# Designing a minibinder against antitoxin YezG

The target is antitoxin YezG from Bacillaceae.

Target sequence: MSAQVESYYQQMANLIVDMIPEDWQEVKLYAESRRGYQGIFFYYFSNEKDEWVYYMDIPEKCDVPQEEFDNLNTNLSFCIKDFKNDYEAEFEEPWTGFQLTLSHNGNFNVHFNYDENSLDPMLTEVAWAYEQLGLVPSEDSFNKTLLDEYLEEKEKGKRYPFLEPVKEE

Starting binder: MVDYEKQKEEILKSLGIEELLAEAVMKNPDFKKKLAELLRSMIDAPVDVIEEEFEKFLEKLEKRVPPEVVEKVREKFEKFLEVVKKR

Structure prediction before any mutation:
């Protein structure tokens, strides 16, 4: 692993830690890039709340000013965009996305995806949270509509490897 | 040197996305976060990709919110497209 890649891993970890204003056990982040679209989101497991918290819920659930959150979120997006650009400049087979796990004890794992993501970008976050974390949006929510659409595609036999849990060896 | 990411942030703020989402919070507060996520993720995308995803979002939104909310979201997307076309 190159020193440049290790530097980006450290930068991402630092930003993620800075974004979470409470004690946590694990962070799971998804990132992808396609046709100028950049999808980035994460969940963390809160020690105090004893549940997975969606990163966009941090301002509301942790009483963080929206402007502070937006600044850090923008820095994370910028970091990942730079990571993608520098990776493409150095390596012949660039990733199309990655999944990141960060544990409170300092364990850090990144799994790269090289396949194109064919799932509608709007469905990806809800589908990923379902497959990785078992989360189901409330029955009357907008996101439940998105999950139902994904599940319909899945019942038709479509596979989305980038949503499947990473197997440990 | 022009700070491209700061320019993106200023564009999102100028569109008044937060105010729109406050007006539409009633039954479906989570679409606010989905809309913000989509706009942030698409600001560098080709116009045809943005237009396609915009129409898909409106189709799904129509199932959950009153037509008045849908029209306000459409107005914000139209303004977003005007900004993107100037880049």
């Amino acid at each position: 692993m190159s020193a440049q890649v290790e530097s980006y891993y450290q930068q991402m970890a630092n930003l993620i830690v800075d974004m979470i204003p409470e004690d946590w056990q694990e962070v799971k982040l998804y990132a992808e890039s396609r046709r100028g679209y950049q999808g980035i989101f994460f969940y963390y497991f809160s020690n105090e709340k004893d549940e997975w918290v969606y990163y966009m819920d941090i301002p509301e659930k942790c009483d963080v000013p929206q402007e502070e959150f937006d600044n850090l979120n923008t820095n994370l997006s910028f970091c990942i965009k730079d990571f993608k650009n520098d990776y493409e400049a150095e390596f012949e087979e660039p990733w199309t996305g990655f999944q990141l796990t960060l544990s409170h004890n300092g364990n850090f794992n990144v799994h790269f995806n090289y396949d194109e993501n064919s799932l509608d970008p709007m469905l990806t976050e809800v589908a990923w949270a379902y497959e990785q974390l078992g989360l189901v949006p409330s029955e009357d929510s907008f996101n439940k509509t998105l999950l139902d659409e994904y599940l319909e595609e899945k019942e038709k036999g479509k596979r989305y490897p980038f949503l499947e849990p990473v197997k440990e060896e | 040197m022009v700070d491209y990411e700061k320019q993106k942030e200023e564009i999102l703020k100028s569109l008044g996305i937060e105010e729109l989402l406050a007006e539409a919070v009633m039954k479906n507060p989570d679409f606010k976060k989905k809309l913000a996520e989509l706009l942030r993720s698409m600001i560098d995308a080709p116009v045809d990709v943005i237009e396609e995803e915009f129409e898909k979002f409106l189709e799904k939104l129509e199932k959950r919110v009153p037509p008045e909310v849908v029209e306000k979201v459409r107005e914000k997307f139209e303004k977003f497209l005007e900004v993107v076309k100037k880049r």

The structures and outcomes below are all computed by a structure prediction model, and no binding was measured.

## The end of helix 3 and helix 4

The first variant carries E18S, S41K and P46M, and its computed binding goes down. In the starting design, the binder's S41, in helix 3, lies against target Y37 and makes a backbone hydrogen bond with target Q38, while loop positions 18 and 46 contribute little. The variant cannot be placed reliably, so its contacts offer no explanation.

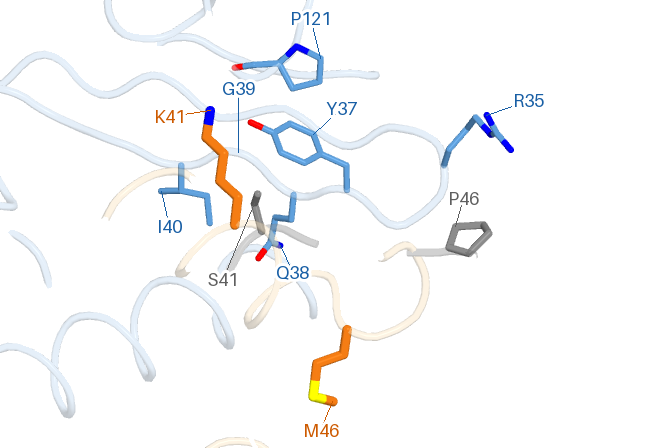
S41K and P46M, overlaid on the earlier pose near target R35, Y37 and Q38, with old side chains gray, new ones orange and target residues blue. In every panel, a dashed line is a polar contact in that particular model; only those that persist from model to model count as bonds in the text.

E9R, E53K and L61M together also come out behind the start in the prediction. Reversing the charge of binder E53 in helix 4 might seem helpful beside target D120, but the binding mode becomes uncertain and the cause stays unknown.

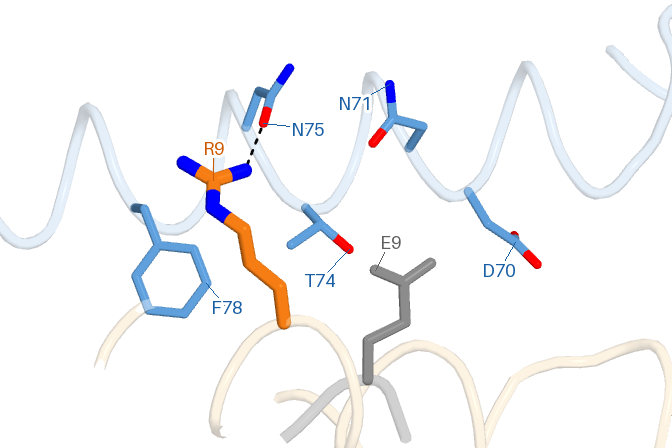
E9R near target D70, N71 and T74.

With S41Q and L61I, computed binding goes up sharply. The binder's Q41 stays against target Y37, though the backbone hydrogen bond is lost. In helix 4, branched I61 rests on target F142, which leucine only grazed. Binder E53 also leaves the like-charged target D120. Better nonpolar fit and less repulsion may both help, but neither mutation is tested alone. This becomes the best design so far, and both mutations carry forward.

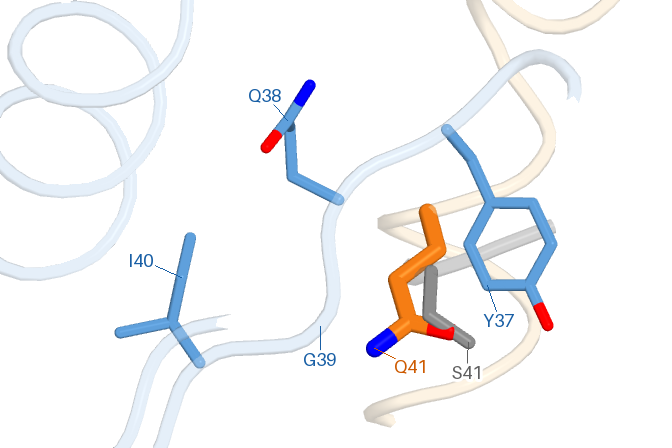
S41Q beside target Y37, Q38 and G39.

Adding E5N, D48E and K60T gives a variant that is far inferior by the score. Binder N5 still touches target F78, and E48 preserves a salt bridge to target R35. The clearest loss is in helix 4, where K60 lay along target D120 and M122 and paired with target E149. Threonine, short and uncharged, keeps only M122.

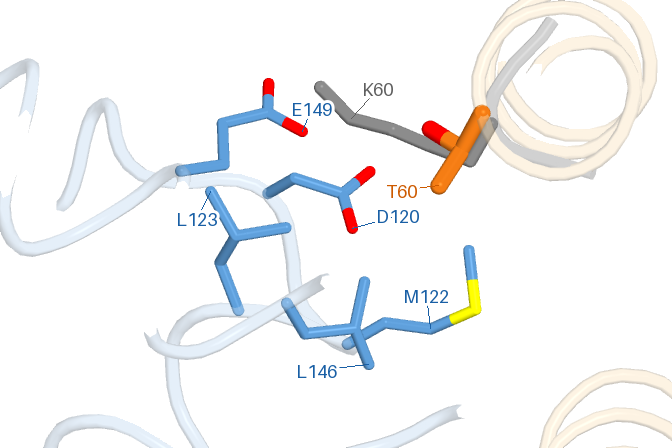
K60T near target D120, M122 and E149.

## The F78 patch and the acidic face

The combination L12K, L38R and D44F comes out ahead in the prediction. Binder D44, in the loop after helix 3, formed a salt bridge with target K81. Phenylalanine gives this up and nestles among target Q38, S77, F78 and K81, suggesting that the patch suits a broad nonpolar ring. Binder R38 reaches target P121, which leucine did not, while K12 only brushes target N71. The gain belongs to the set, and all three mutations join the best design so far.

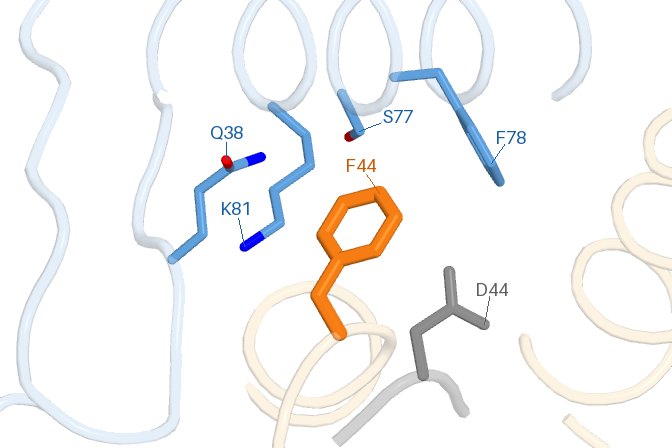
D44F among target Q38, S77, F78 and K81.

Computed binding falls steeply with E37F and K60T. Binder E37, in helix 3, hydrogen-bonds to target Y54 but sits near the like-charged E125. Phenylalanine removes that repulsion and reaches target G39, I40 and F41, at the cost of the hydrogen bond. Meanwhile, binder T60 cannot make lysine's salt bridges to target D120 and E149, so either mutation could be responsible.

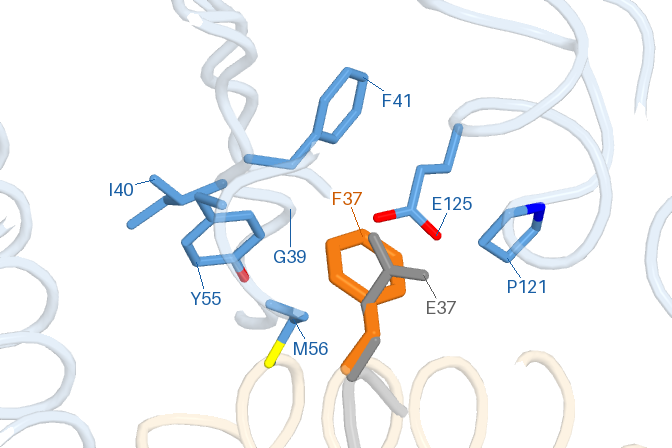
E37F near target G39, I40, F41 and E125.

A variant with E18D, K34L and K60T lands far behind in the prediction. Binder K34, in helix 3, does two jobs: its amine pairs with target E125, and its carbon chain lies against target F142 and L146. Leucine offers only nonpolar contact, with target M122 and F142. With K60 also gone, this acidic face loses positive partners on both helices. Position 18 had little contact to lose.

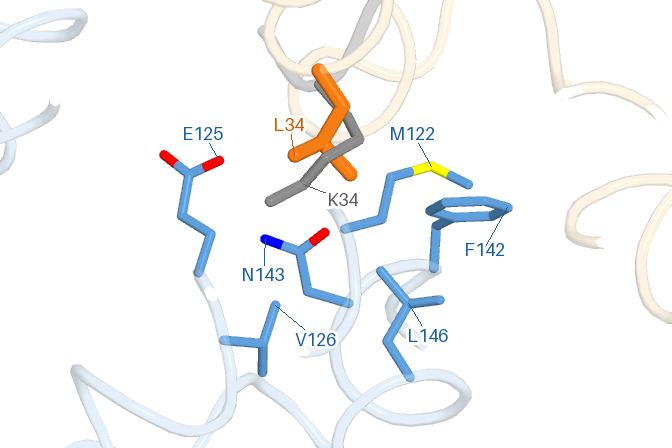
K34L near target M122, E125, F142 and L146.

A45H with K60N is also much inferior by the score. The binder's loop histidine touches target G36 as well as Y37. Its N60 hydrogen-bonds to target D120 but no longer engages E149, which suggests that a neutral polar group is a poor substitute for lysine's charge and reach.

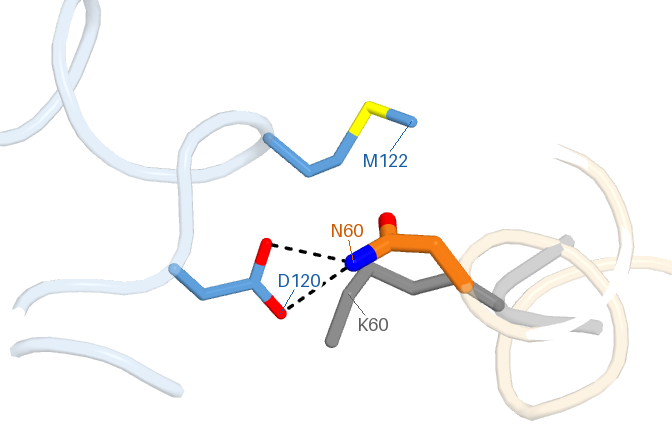
K60N near target D120 and M122, with the old binder overlaid on the new pose.

## Around target Y37 and F142

R40S and A45N send computed binding down a long way. Binder R40, in helix 3, lay against target N73 and hydrogen-bonded to T74, whereas serine appears too short to engage either. Binder N45 gains a hydrogen bond to the backbone of target G36 but gives up alanine's contact with Y37. Binder M42 and E53 leave that ring too, although Q41 now meets it.

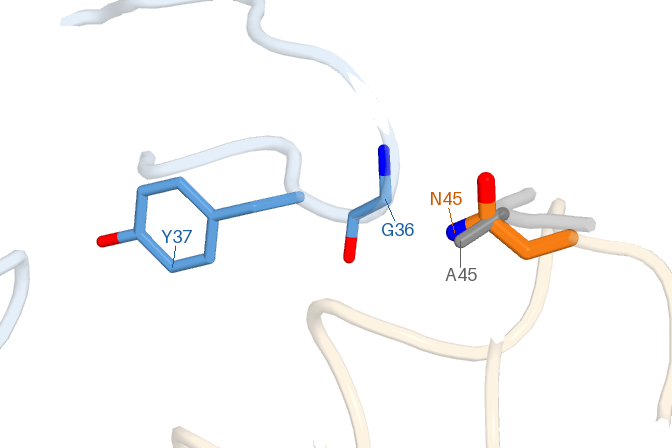
A45N beside target G36 and Y37.

The variant combining E5N, M42W and K60T is far inferior by the score. Binder position 5 is now clear of the target, and W42 touches target Y37 as methionine did. Binder T60 hydrogen-bonds to target D120, and K63 takes over the pairing with target E149, yet these substitutes do not rescue the variant.

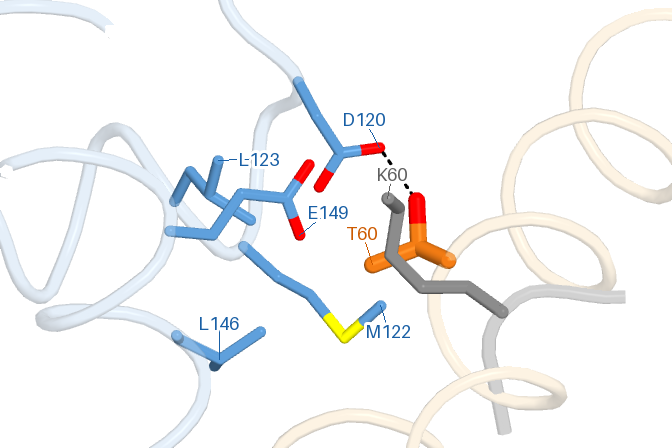
K60T near target D120, L146 and E149.

E5N and M42W, this time with K34L, again come out well behind in the prediction. Binder K60 is intact here, but the salt bridge from position 34 to target E125 is gone. That is a plausible cause, though the bulky W42 may also contribute: both variants carrying it lose the backbone hydrogen bond between binder Q41 and target Q38.

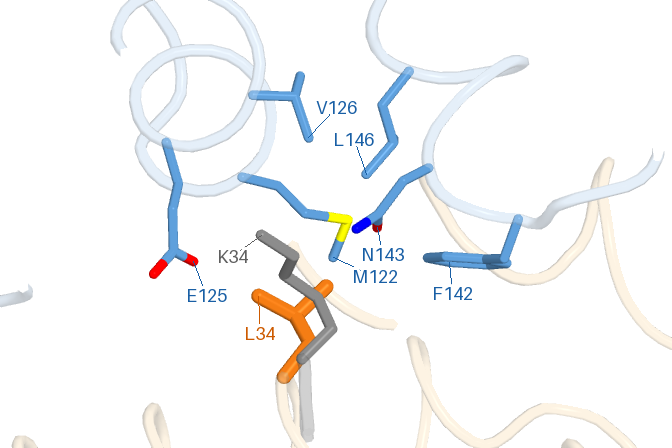
K34L near target E125, F142 and L146.

With D30L and P46N, computed binding drops heavily. Binder D30 sat early in helix 3 against target N143, and P46 touched target G36. Aspartate often stabilizes the start of a helix and proline stiffens a loop, so shape may matter, but the predicted complex is too uncertain to tell.

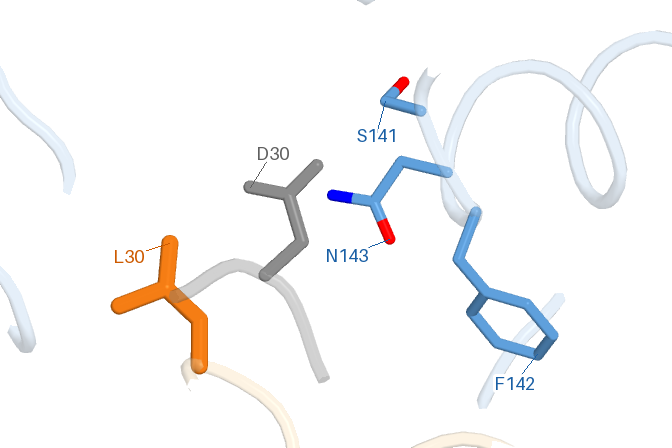
D30L near target S141, F142 and N143.

F31Q, R40H and F44W together are inferior by the score. Binder Q31 still meets target F142, though with a polar group replacing an aromatic ring, and H40 preserves hydrogen bonding to target T74. The larger W44 keeps target F78 and K81 but loses Q38 and S77, so it may fit the patch less snugly than phenylalanine.

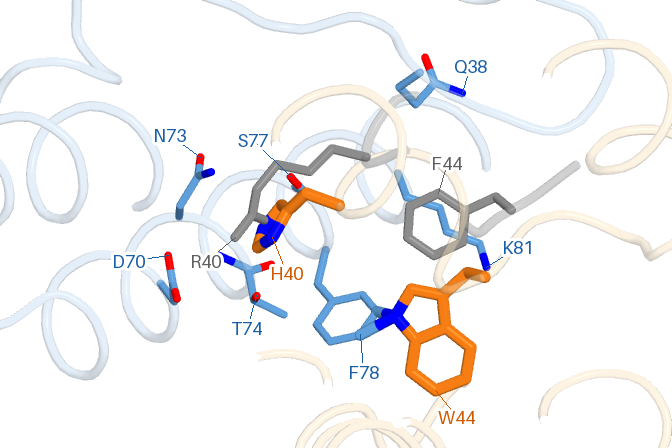
R40H and F44W near target N73, T74, F78 and K81.

## Helices 1 and 3 and the adjoining loop

Computed binding goes down with K33R, R38F and P46R. Binder K33 paired with both target D57 and E60, while arginine keeps only the D57 bridge, despite having the same charge. Binder F38 loses touch with target P121, and R46 only skims target G36. These losses could add up.

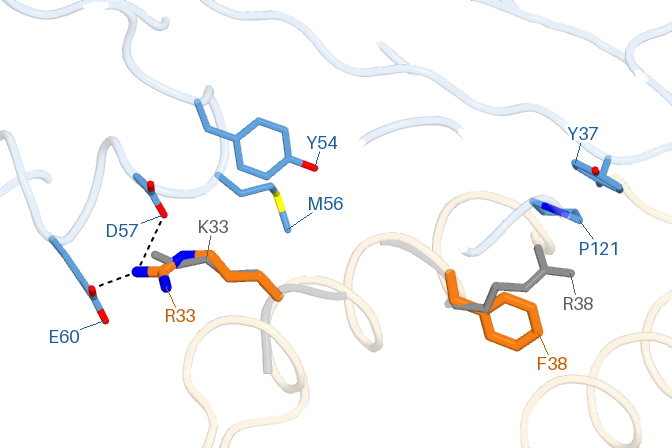
K33R and R38F near target M56, D57, E60 and P121.

Y4R with R38K comes out about level in the prediction. In helix 1, binder R4 keeps tyrosine's contact with target F78 and adds a salt bridge to target D82, while K38 makes only slight contact with target P121. The effects may cancel, or both may be small. Neither mutation is kept.

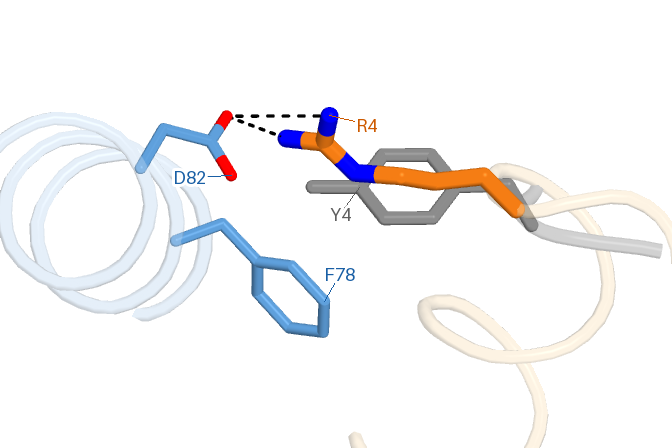
Y4R beside target F78 and D82.

E37Y and V49Q leave the variant far behind in the prediction. Like phenylalanine earlier, binder Y37 reaches target G39 and F41 but loses the hydrogen bond to target Y54, and this time K60 is still present. Aromatic bulk may suit this spot poorly, although Q49, now against target R35 from helix 4, could share the blame.

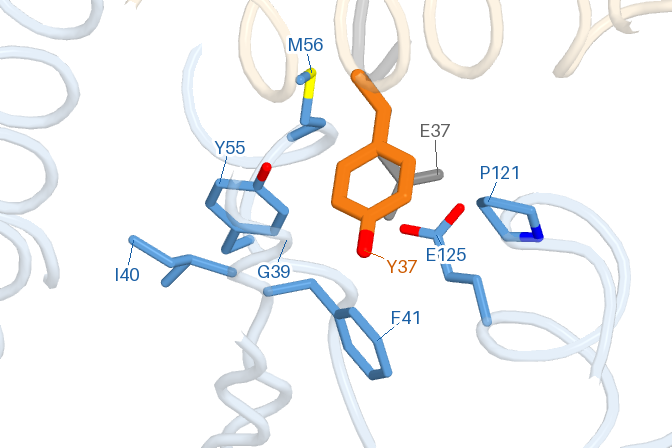
E37Y near target G39, F41 and E125.

F44A with I61T is markedly inferior by the score. Binder A44 touches only target K81, abandoning Q38, S77 and F78. Binder I61 made only light target contact in the best design so far, so losing the ring is the likelier cause, though a polar threonine could also disturb helix 4.

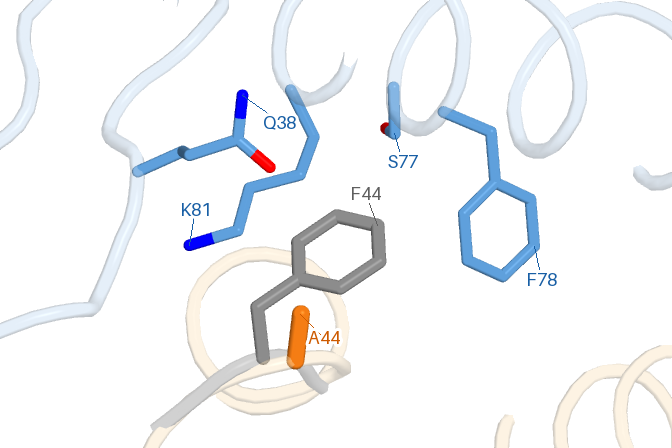
F44A near target Q38, S77, F78 and K81.

K33M, K34W and Q41Y bring computed binding down sharply. Methionine and tryptophan remove the binder charges that paired with target D57, E60 and E125, and tyrosine adds bulk where glutamine lay close to target Q38 and G39. No dependable binding mode emerges, so these remain only possible causes.

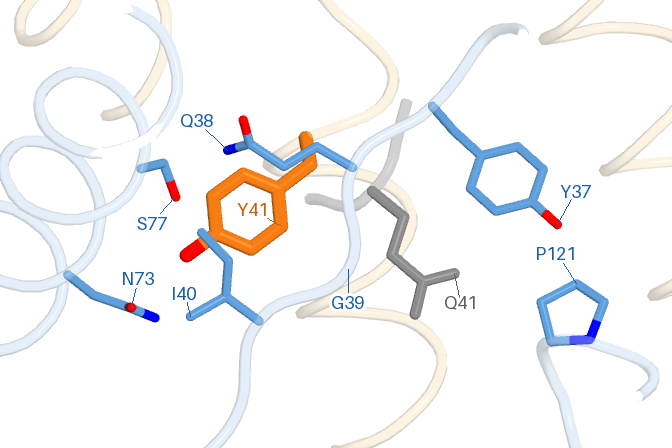
Q41Y near target Y37, Q38 and G39, with the variant overlaid on the earlier pose.

## What the target wants from a binder

The best design overall carries L12K, L38R, S41Q, D44F and L61I. It is far superior to the start by the score, and its interface is predicted with confidence.

Final binder: MVDYEKQKEEIKKSLGIEELLAEAVMKNPDFKKKLAERLRQMIFAPVDVIEEEFEKFLEKIEKRVPPEVVEKVREKFEKFLEVVKKR

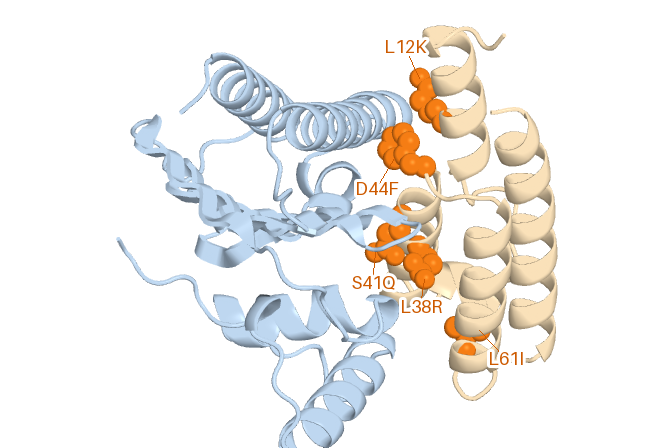
The final complex, with the target pale blue, the binder pale orange and side chains that differ from the start as orange spheres.

Because the mutations came in groups, preferences at single positions are inferences. The predictions favor long, positive side chains facing the target's acidic residues: binder K60 for target D120 and E149, K34 for target E125, and K33 for target D57 and E60. These lysines also supply nonpolar contact through their carbon chains.

At the target's F78 patch, the predictions favor phenylalanine at binder position 44, with Y4, K8 and I11 also covering that target ring. Binder F31 meets target F142, M42 and A45 meet target Y37, and Q41 lies along target Q38 and G39. The favored design also keeps hydrogen bonds from binder R40 to target T74 and from binder E37 to target Y54, along with a long basic residue at position 38 near target P121.

The predictions argue against neutralizing the binder's interface lysines, shrinking R40 or F44, and placing aromatic rings at position 37. New contacts elsewhere do not make up for these changes in the variants modelled.